Biochemist: The target is a thioredoxin domain-containing protein from Paenibacillus.

Target sequence: MQSPVKKELPDFLKPQNHWMIGDYLPNITIDPQSSLKLYDLIDRYLIVAVVSTTCAPCLEAMEIVNEFIESFPGYRLVILIETDDETFERAKEAFHESALLYHVPDRVLVEELKIFGYPWSYGINIEGQIIAHATCGVRRMFMNVVEPFHRFHREIR

Starting binder: NVSEEEKEKLSELVSKFLKKKLGEEIEVAKLFYPGNPDPLGFYLEPLDERITIPESKFDEIKKYIKEYLKKN

Folding the sequences together gives this model.
Amino acid sequence: MQSPVKKELPDFLKPQNHWMIGDYLPNITIDPQSSLKLYDLIDRYLIVAVVSTTCAPCLEAMEIVNEFIESFPGYRLVILIETDDETFERAKEAFHESALLYHVPDRVLVEELKIFGYPWSYGINIEGQIIAHATCGVRRMFMNVVEPFHRFHREIR
Amino acid sequence: NVSEEEKEKLSELVSKFLKKKLGEEIEVAKLFYPGNPDPLGFYLEPLDERITIPESKFDEIKKYIKEYLKKN
Repeated sequence: MQSPVKKELPDFLKPQNHWMIGDYLPNITIDPQSSLKLYDLIDRYLIVAVVSTTCAPCLEAMEIVNEFIESFPGYRLVILIETDDETFERAKEAFHESALLYHVPDRVLVEELKIFGYPWSYGINIEGQIIAHATCGVRRMFMNVVEPFHRFHREIR
Repeated sequence: NVSEEEKEKLSELVSKFLKKKLGEEIEVAKLFYPGNPDPLGFYLEPLDERITIPESKFDEIKKYIKEYLKKN
């Protein structure tokens, strides 16, 4: 089914091609030193937040994600950050101590995760299949990425 | 060569156009695309679409949108 955006907009405003709900997110290496891969972090599901420290909208995303981690500590979430080494150390200090944070090169995020614009987020199931995606730069949109996975946490009493 | 203020003004113009053309219920979020020159990026809900505007197209798009808004 063709998107209304493709039918109604001039060619120079055509949307970018990206991973869709139902696609499998590539199992990228997120820490080459330890050979850790993205799927290694899946525990029934995984929320993947992708930000850049040179990205103005990402300041809000970092706050949104960090507040989420603090408020909902049992959720499986990883933060992939495009940055330099010095700034990465400062970012680690800014996030909640329980945050899973990895420095991933822009090339990997763009070419493999199709992160053509920051900030972004994916929610993937146990198979690595995308269940939800949206920018994490708007709180409501990020919470919609989280929503499918609340069912795994309703037993907390 | 395009200032951050000009990019912000264009971003607002594009957001206004998208809502007018596609529906006022459309939510438009900004995305950052690192590059030189830096494009403008947008994410649209509920359409689930991402739009990128390269700097080489800023003048063309600005002209197009201004003409559209004048007629509509």

Structural biologist: Every structure and outcome here is computed; none comes from a measurement.

Biochemist: The first round makes E27D and I51Y in the binder. E27 forms a salt bridge with target R140 and touches M141, while I51 rests on target V5 and L13. Would you expect the pair to loosen the hold?

Structural biologist: Yes, the predicted hold loosens greatly, and no reliable pose emerges. Aspartate may fall short of the arginine, or tyrosine may be too bulky, but their effects can't be separated.

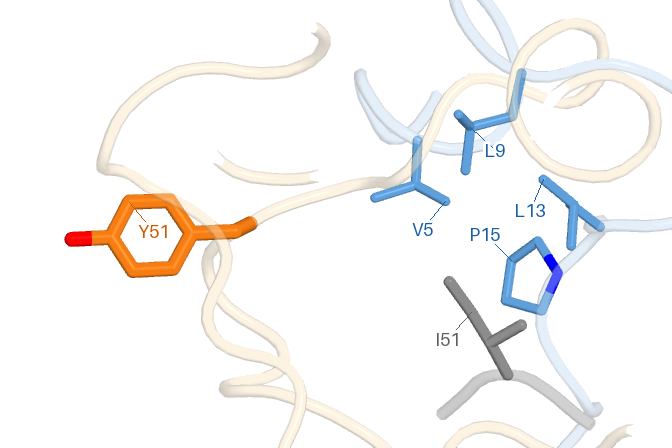
I51Y laid onto the earlier pose near target V5, L9, L13 and P15, with the old side chain gray, the new one orange and target residues blue. These views use one predicted model apiece and draw its polar contacts as dashes; the text counts only contacts that most of the models share.

Biochemist: Y43, on the binder's second strand, lies against target W120, A134, T135 and M141. Is Y43N enhancing, neutral or detrimental for predicted affinity?

Structural biologist: Strongly detrimental, with no convincing placement on the target. Small, polar asparagine probably cannot cover the largely hydrophobic patch that the ring does.

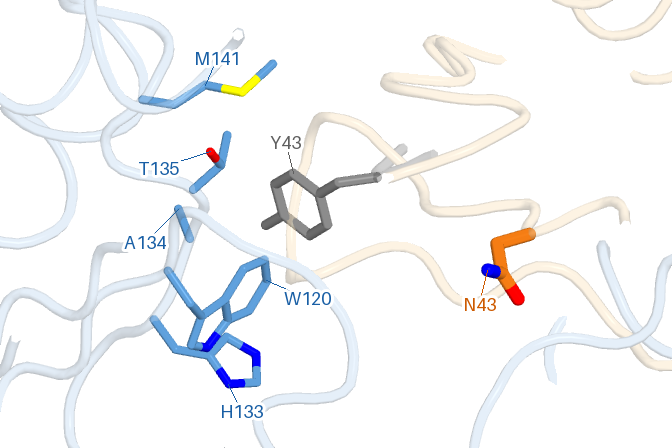
Y43N laid onto the earlier pose near target W120, H133, A134, T135 and M141.

Biochemist: Binder loop residue F32 touches target C55 and P57, and R50, on the third strand, touches target H18 and W120. Their backbones hydrogen-bond to target Y118 and Q16, respectively. Evaluate F32L with R50T: better, worse or equivalent?

Structural biologist: A worse binder, as modelled. L32 keeps the old contacts, and binder L31 gains target Y118. T50 retains the backbone bond and hydrogen-bonds to target H18, but no longer reaches W120. That loss may matter, though neither substitution is isolated.

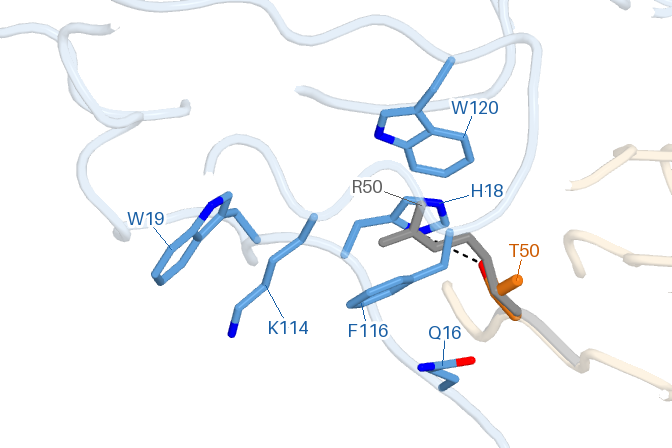
R50T among target Q16, H18, W19, K114, F116 and W120.

Biochemist: L22, in the binder's first helix, meets target E8, while K30, on its first strand, only grazes target P57, Y118 and P119. What do L22I and K30A do to binding?

Structural biologist: Predicted binding becomes much weaker, without a dependable pose. Beta-branched isoleucine may suit the helix less well, but those modest contacts don't explain so large an effect.

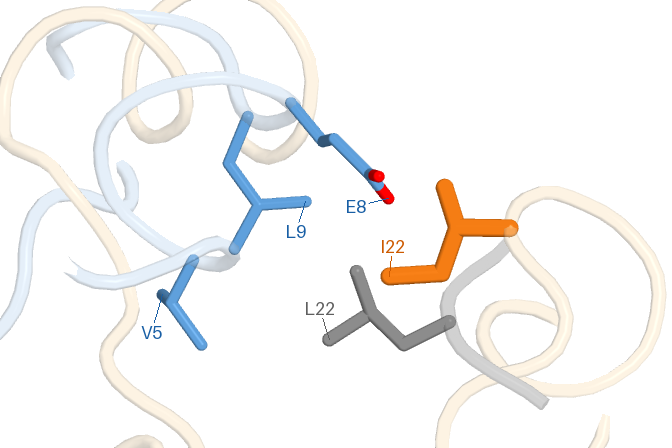
L22I laid onto the earlier pose beside target V5, E8 and L9.

Biochemist: F17, also in the binder's first helix, covers target L9 and L13. Would you expect F17I to loosen the hold when paired with I51Y, at the contact with target V5 and L13?

Structural biologist: Yes, sharply, and the prediction settles on no pose. Both failures with I51Y cast suspicion on tyrosine, although losing the F17 ring could also hurt.

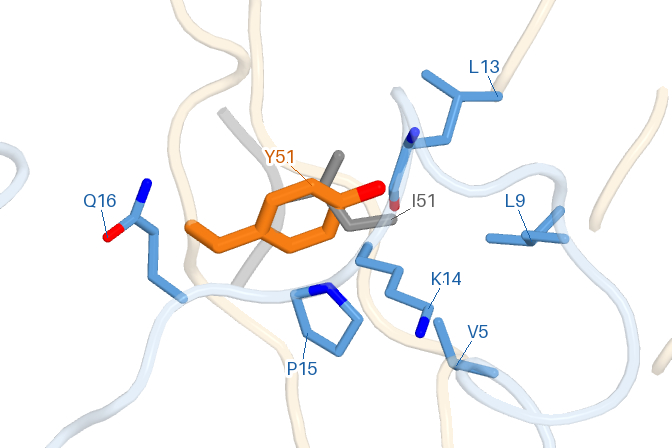
I51Y laid onto the earlier pose near target V5, L9 and L13 through Q16.

Biochemist: Classify E27N alone, at the binder's salt bridge to target R140, beside M141.

Structural biologist: Detrimental to predicted affinity. N27 barely reaches either residue, and a new hydrogen bond from binder E45 to target N144 doesn't compensate. The position seems to need glutamate's charge, its reach, or both.

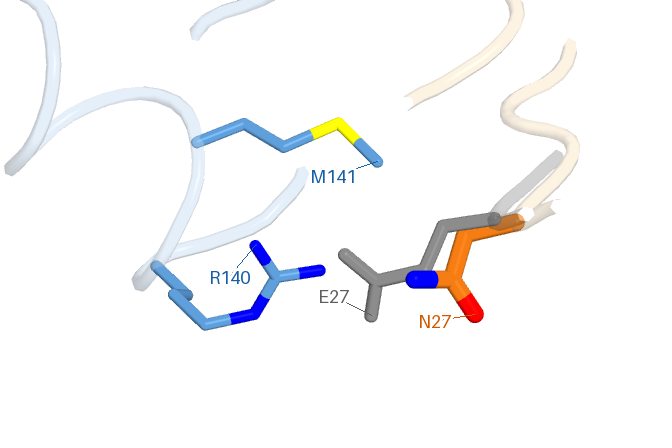
E27N beside target R140 and M141.

Biochemist: Evaluate F17W with R50K. Binder F17 sits on target L9 and L13; R50 pairs with the backbone of target Q16 and touches H18 and W120.

Structural biologist: A far worse binder by prediction, with no trustworthy pose. Tryptophan may crowd the leucines, or lysine may cover the aromatic rings poorly. Either could be responsible.

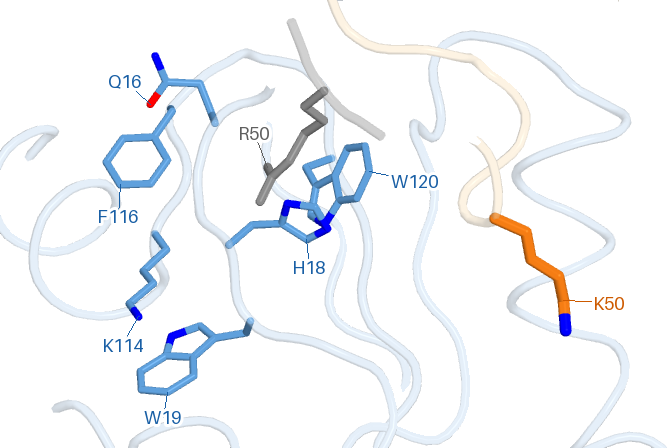
R50K laid onto the earlier pose near target Q16, H18, W19, K114, F116 and W120.

Biochemist: Binder K21 touches target E8, and Y64, in the binder's second helix, lies on target P10 and F12. What follows from K21R with Y64I?

Structural biologist: Binding is expected to become much weaker, and the placement is uncertain. Arginine preserves the charge, so I suspect the loss of an aromatic face against proline and phenylalanine, but that is inference.

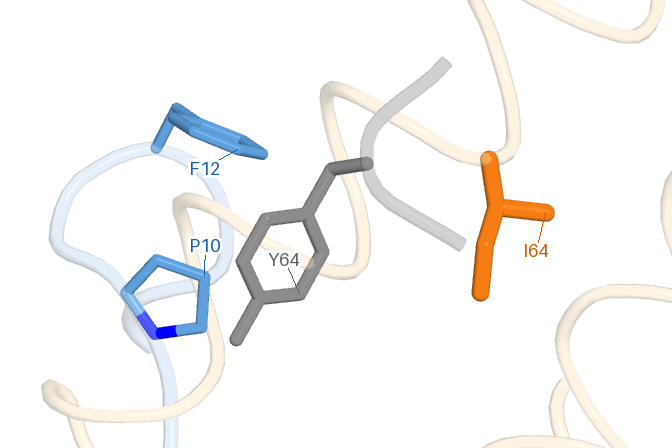
Y64I laid onto the earlier pose beside target P10 and F12.

Biochemist: Would you expect I51F alone to loosen the hold, where the binder's third strand meets target V5 and L13?

Structural biologist: Yes, the modelled hold loosens drastically, leaving no credible pose. Phenylalanine is hydrophobic too, so shape is the likely problem. Together with the tyrosine variants, this suggests there is little room for a ring.

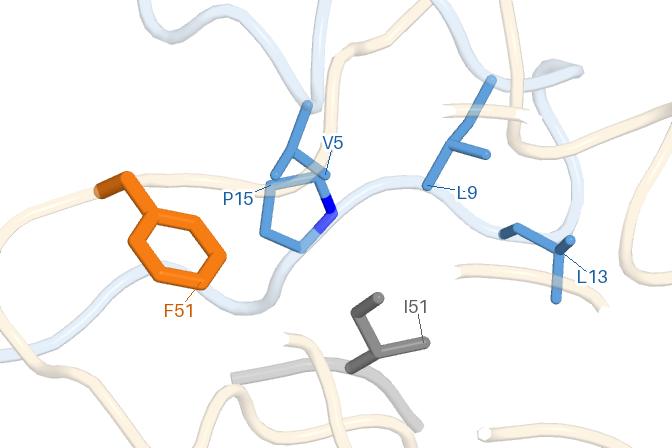
I51F laid onto the earlier pose near target V5, L9, L13 and P15.

Biochemist: Classify F32Y with R50I. Binder F32 touches target C55 and P57, R50 touches target H18 and W120, and both make backbone hydrogen bonds across the interface.

Structural biologist: Enhancing, the prediction says, so this replaces the starting design as the incumbent. Both backbone bonds survive. Y32 keeps target P57 but leaves C55, while I50 lies against target Q16, H18 and W120. Binder D48 gains hydrogen bonds to target H18, though K57 slips off target F12. Isoleucine suits a strand and, unlike threonine, still reaches the tryptophan. That may help, but the credit belongs to the pair.

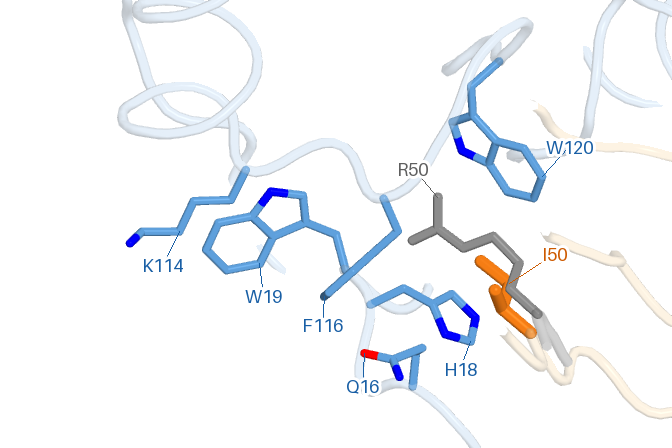
R50I among target Q16, H18, W19, K114, F116 and W120.

Biochemist: In the incumbent's second helix, K57 only brushes target F12, while E60 rests against it. Evaluate K57W with E60M.

Structural biologist: A worse predicted binder. W57 does meet target F12, but M60 makes no lasting contact, and binder D48 loses a hydrogen bond to target H18. The added ring apparently doesn't offset those losses.

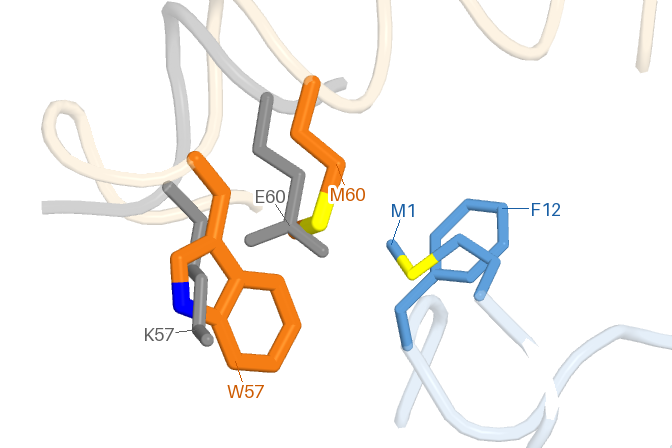
K57W and E60M near target M1 and F12.

Biochemist: E45, on the binder's second strand, forms a salt bridge with target R140 and touches M141. Loop residue L47 touches target P4. What consequence do E45V and L47K have?

Structural biologist: Predicted binding becomes much weaker. V45 keeps target M141 but cannot form the salt bridge, and K47 shifts to target V5. Binder E49 trades target V5 for P15, and D48 loses a hydrogen bond to target H18. The missing charge is a plausible cause, though the lysine may contribute.

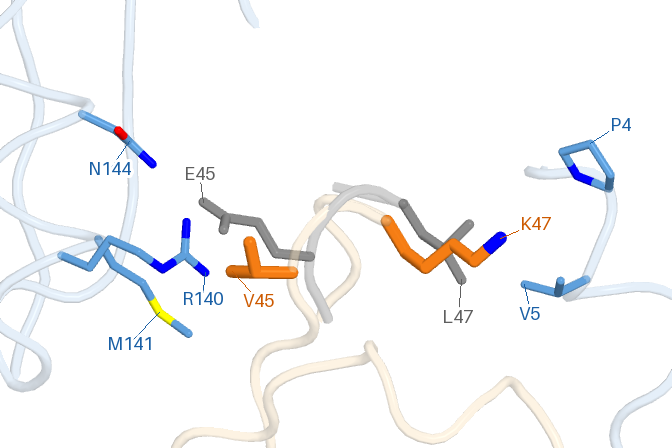
E45V and L47K with target P4, V5, R140, M141 and N144.

Biochemist: I61, in the incumbent's second helix, leans on target F12. Would you expect I61A to loosen the hold?

Structural biologist: No, it tightens the predicted hold, and this becomes the incumbent. A61 still touches target F12, and binder K57 and I65 now join it. Alanine favors helices, and its small size probably lets the neighbors close around the target's ring.

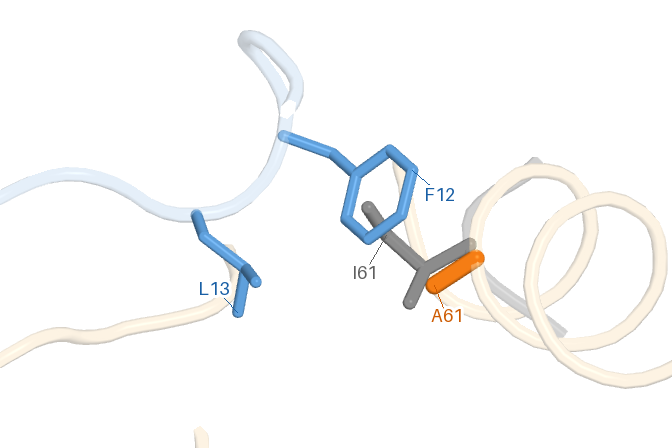
I61A beside target F12 and L13.

Biochemist: Binder K30 still skims target P57, Y118 and P119, and I51 now contacts target L13 and K14. Classify K30R with I51V.

Structural biologist: Enhancing for predicted affinity, and both carry forward in the new incumbent. R30 stays peripheral, and V51 keeps the same partners. Binder I53 gains target F12, while L31 loses target P119. Compact valine may let the strand settle, consistent with the trouble rings have there, but an effect of arginine can't be excluded.

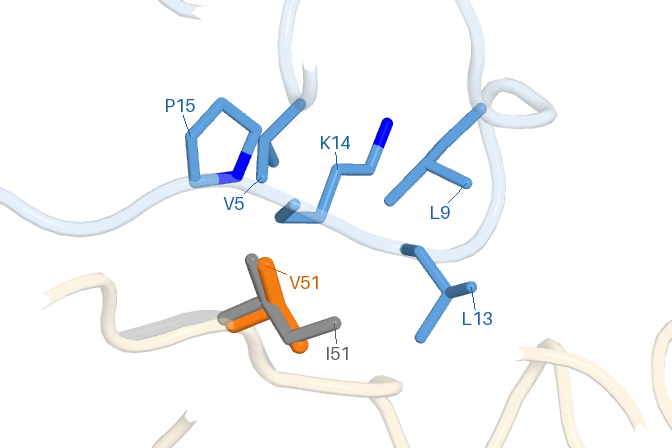
I51V near target V5, L9, L13, K14 and P15.

Biochemist: Binder K57 and E60 both touch target F12 in this incumbent. Evaluate K57F with E60Q.

Structural biologist: About equivalent in the prediction, so the incumbent stays. Both new residues touch target F12, and F57 adds K14, while binder Y33 loses target V110. As with tryptophan, a ring at 57 brings no evident gain in this pairing.

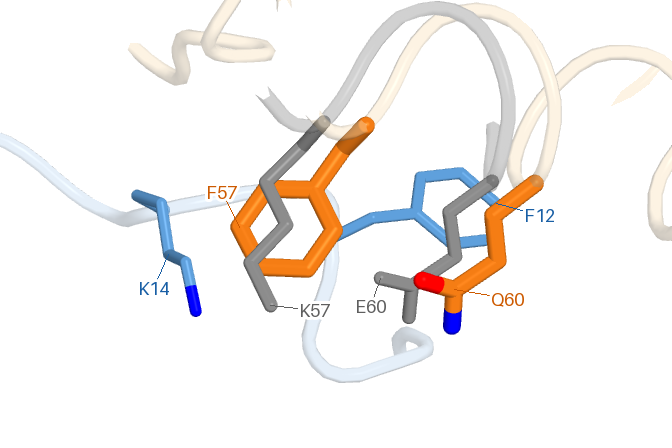
K57F and E60Q beside target F12 and K14.

Biochemist: The incumbent's Y32 touches target C55 and P57 and bonds to the Y118 backbone, while V51 meets target L13 and K14. What do Y32L and V51S do?

Structural biologist: Modelled binding becomes weaker. L32 keeps target C55 and the backbone bond but loses P57, and S51 hardly reaches its neighbors. The binder's first helix loses contacts with target E8, L9 and L13, although binder Y33 gains target Q16 and P34 gains target V110 and I115. Serine may be too small and polar here, but leucine at 32 also appears in an earlier losing pair.

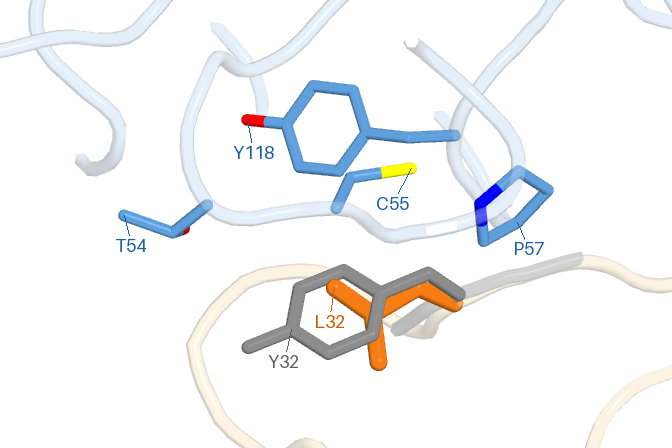
Y32L near target T54, C55, P57 and Y118.

Biochemist: Which design comes out best overall?

Structural biologist: The one carrying K30R, F32Y, R50I, I51V and I61A. It is predicted to be far better than the start, with a confidently modelled interface.

Final binder: NVSEEEKEKLSELVSKFLKKKLGEEIEVARLYYPGNPDPLGFYLEPLDEIVTIPESKFDEAKKYIKEYLKKN

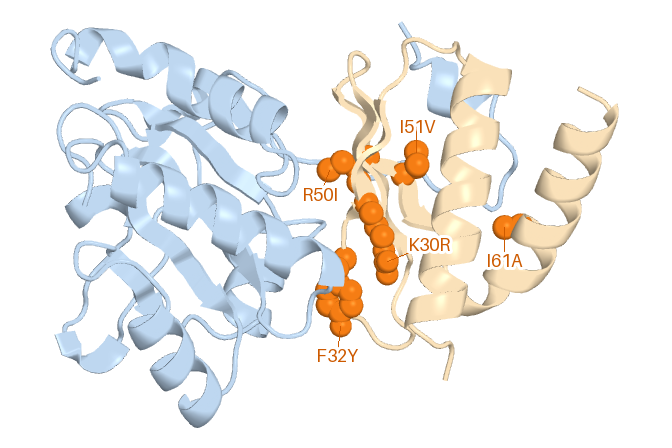
The whole final complex, with the target pale blue, the binder pale orange and side chains that differ from the start as orange spheres.

Biochemist: What does this target want from a binder?

Structural biologist: The predictions favor an aromatic residue at binder position 43 over target W120, A134 and M141, with glutamates at 27 and 45 facing target R140. They favor a binder strand paired with the backbone at target K14 and Q16, carrying compact, branched hydrophobic residues at 50 and 51, with D48 bonding to target H18 and H133. Around target F12, a small residue at binder position 61 does best. The best design also has rings at 17, 32 and 64, against target L13, P57 and P10 respectively, although those positions change only in paired substitutions.

The clearest things to avoid, by these predictions, are a ring at binder position 51, a small polar residue at 43 and a short neutral one at 27. More tentatively, avoid serine at 51, leucine at 32 and removing the charge at 45.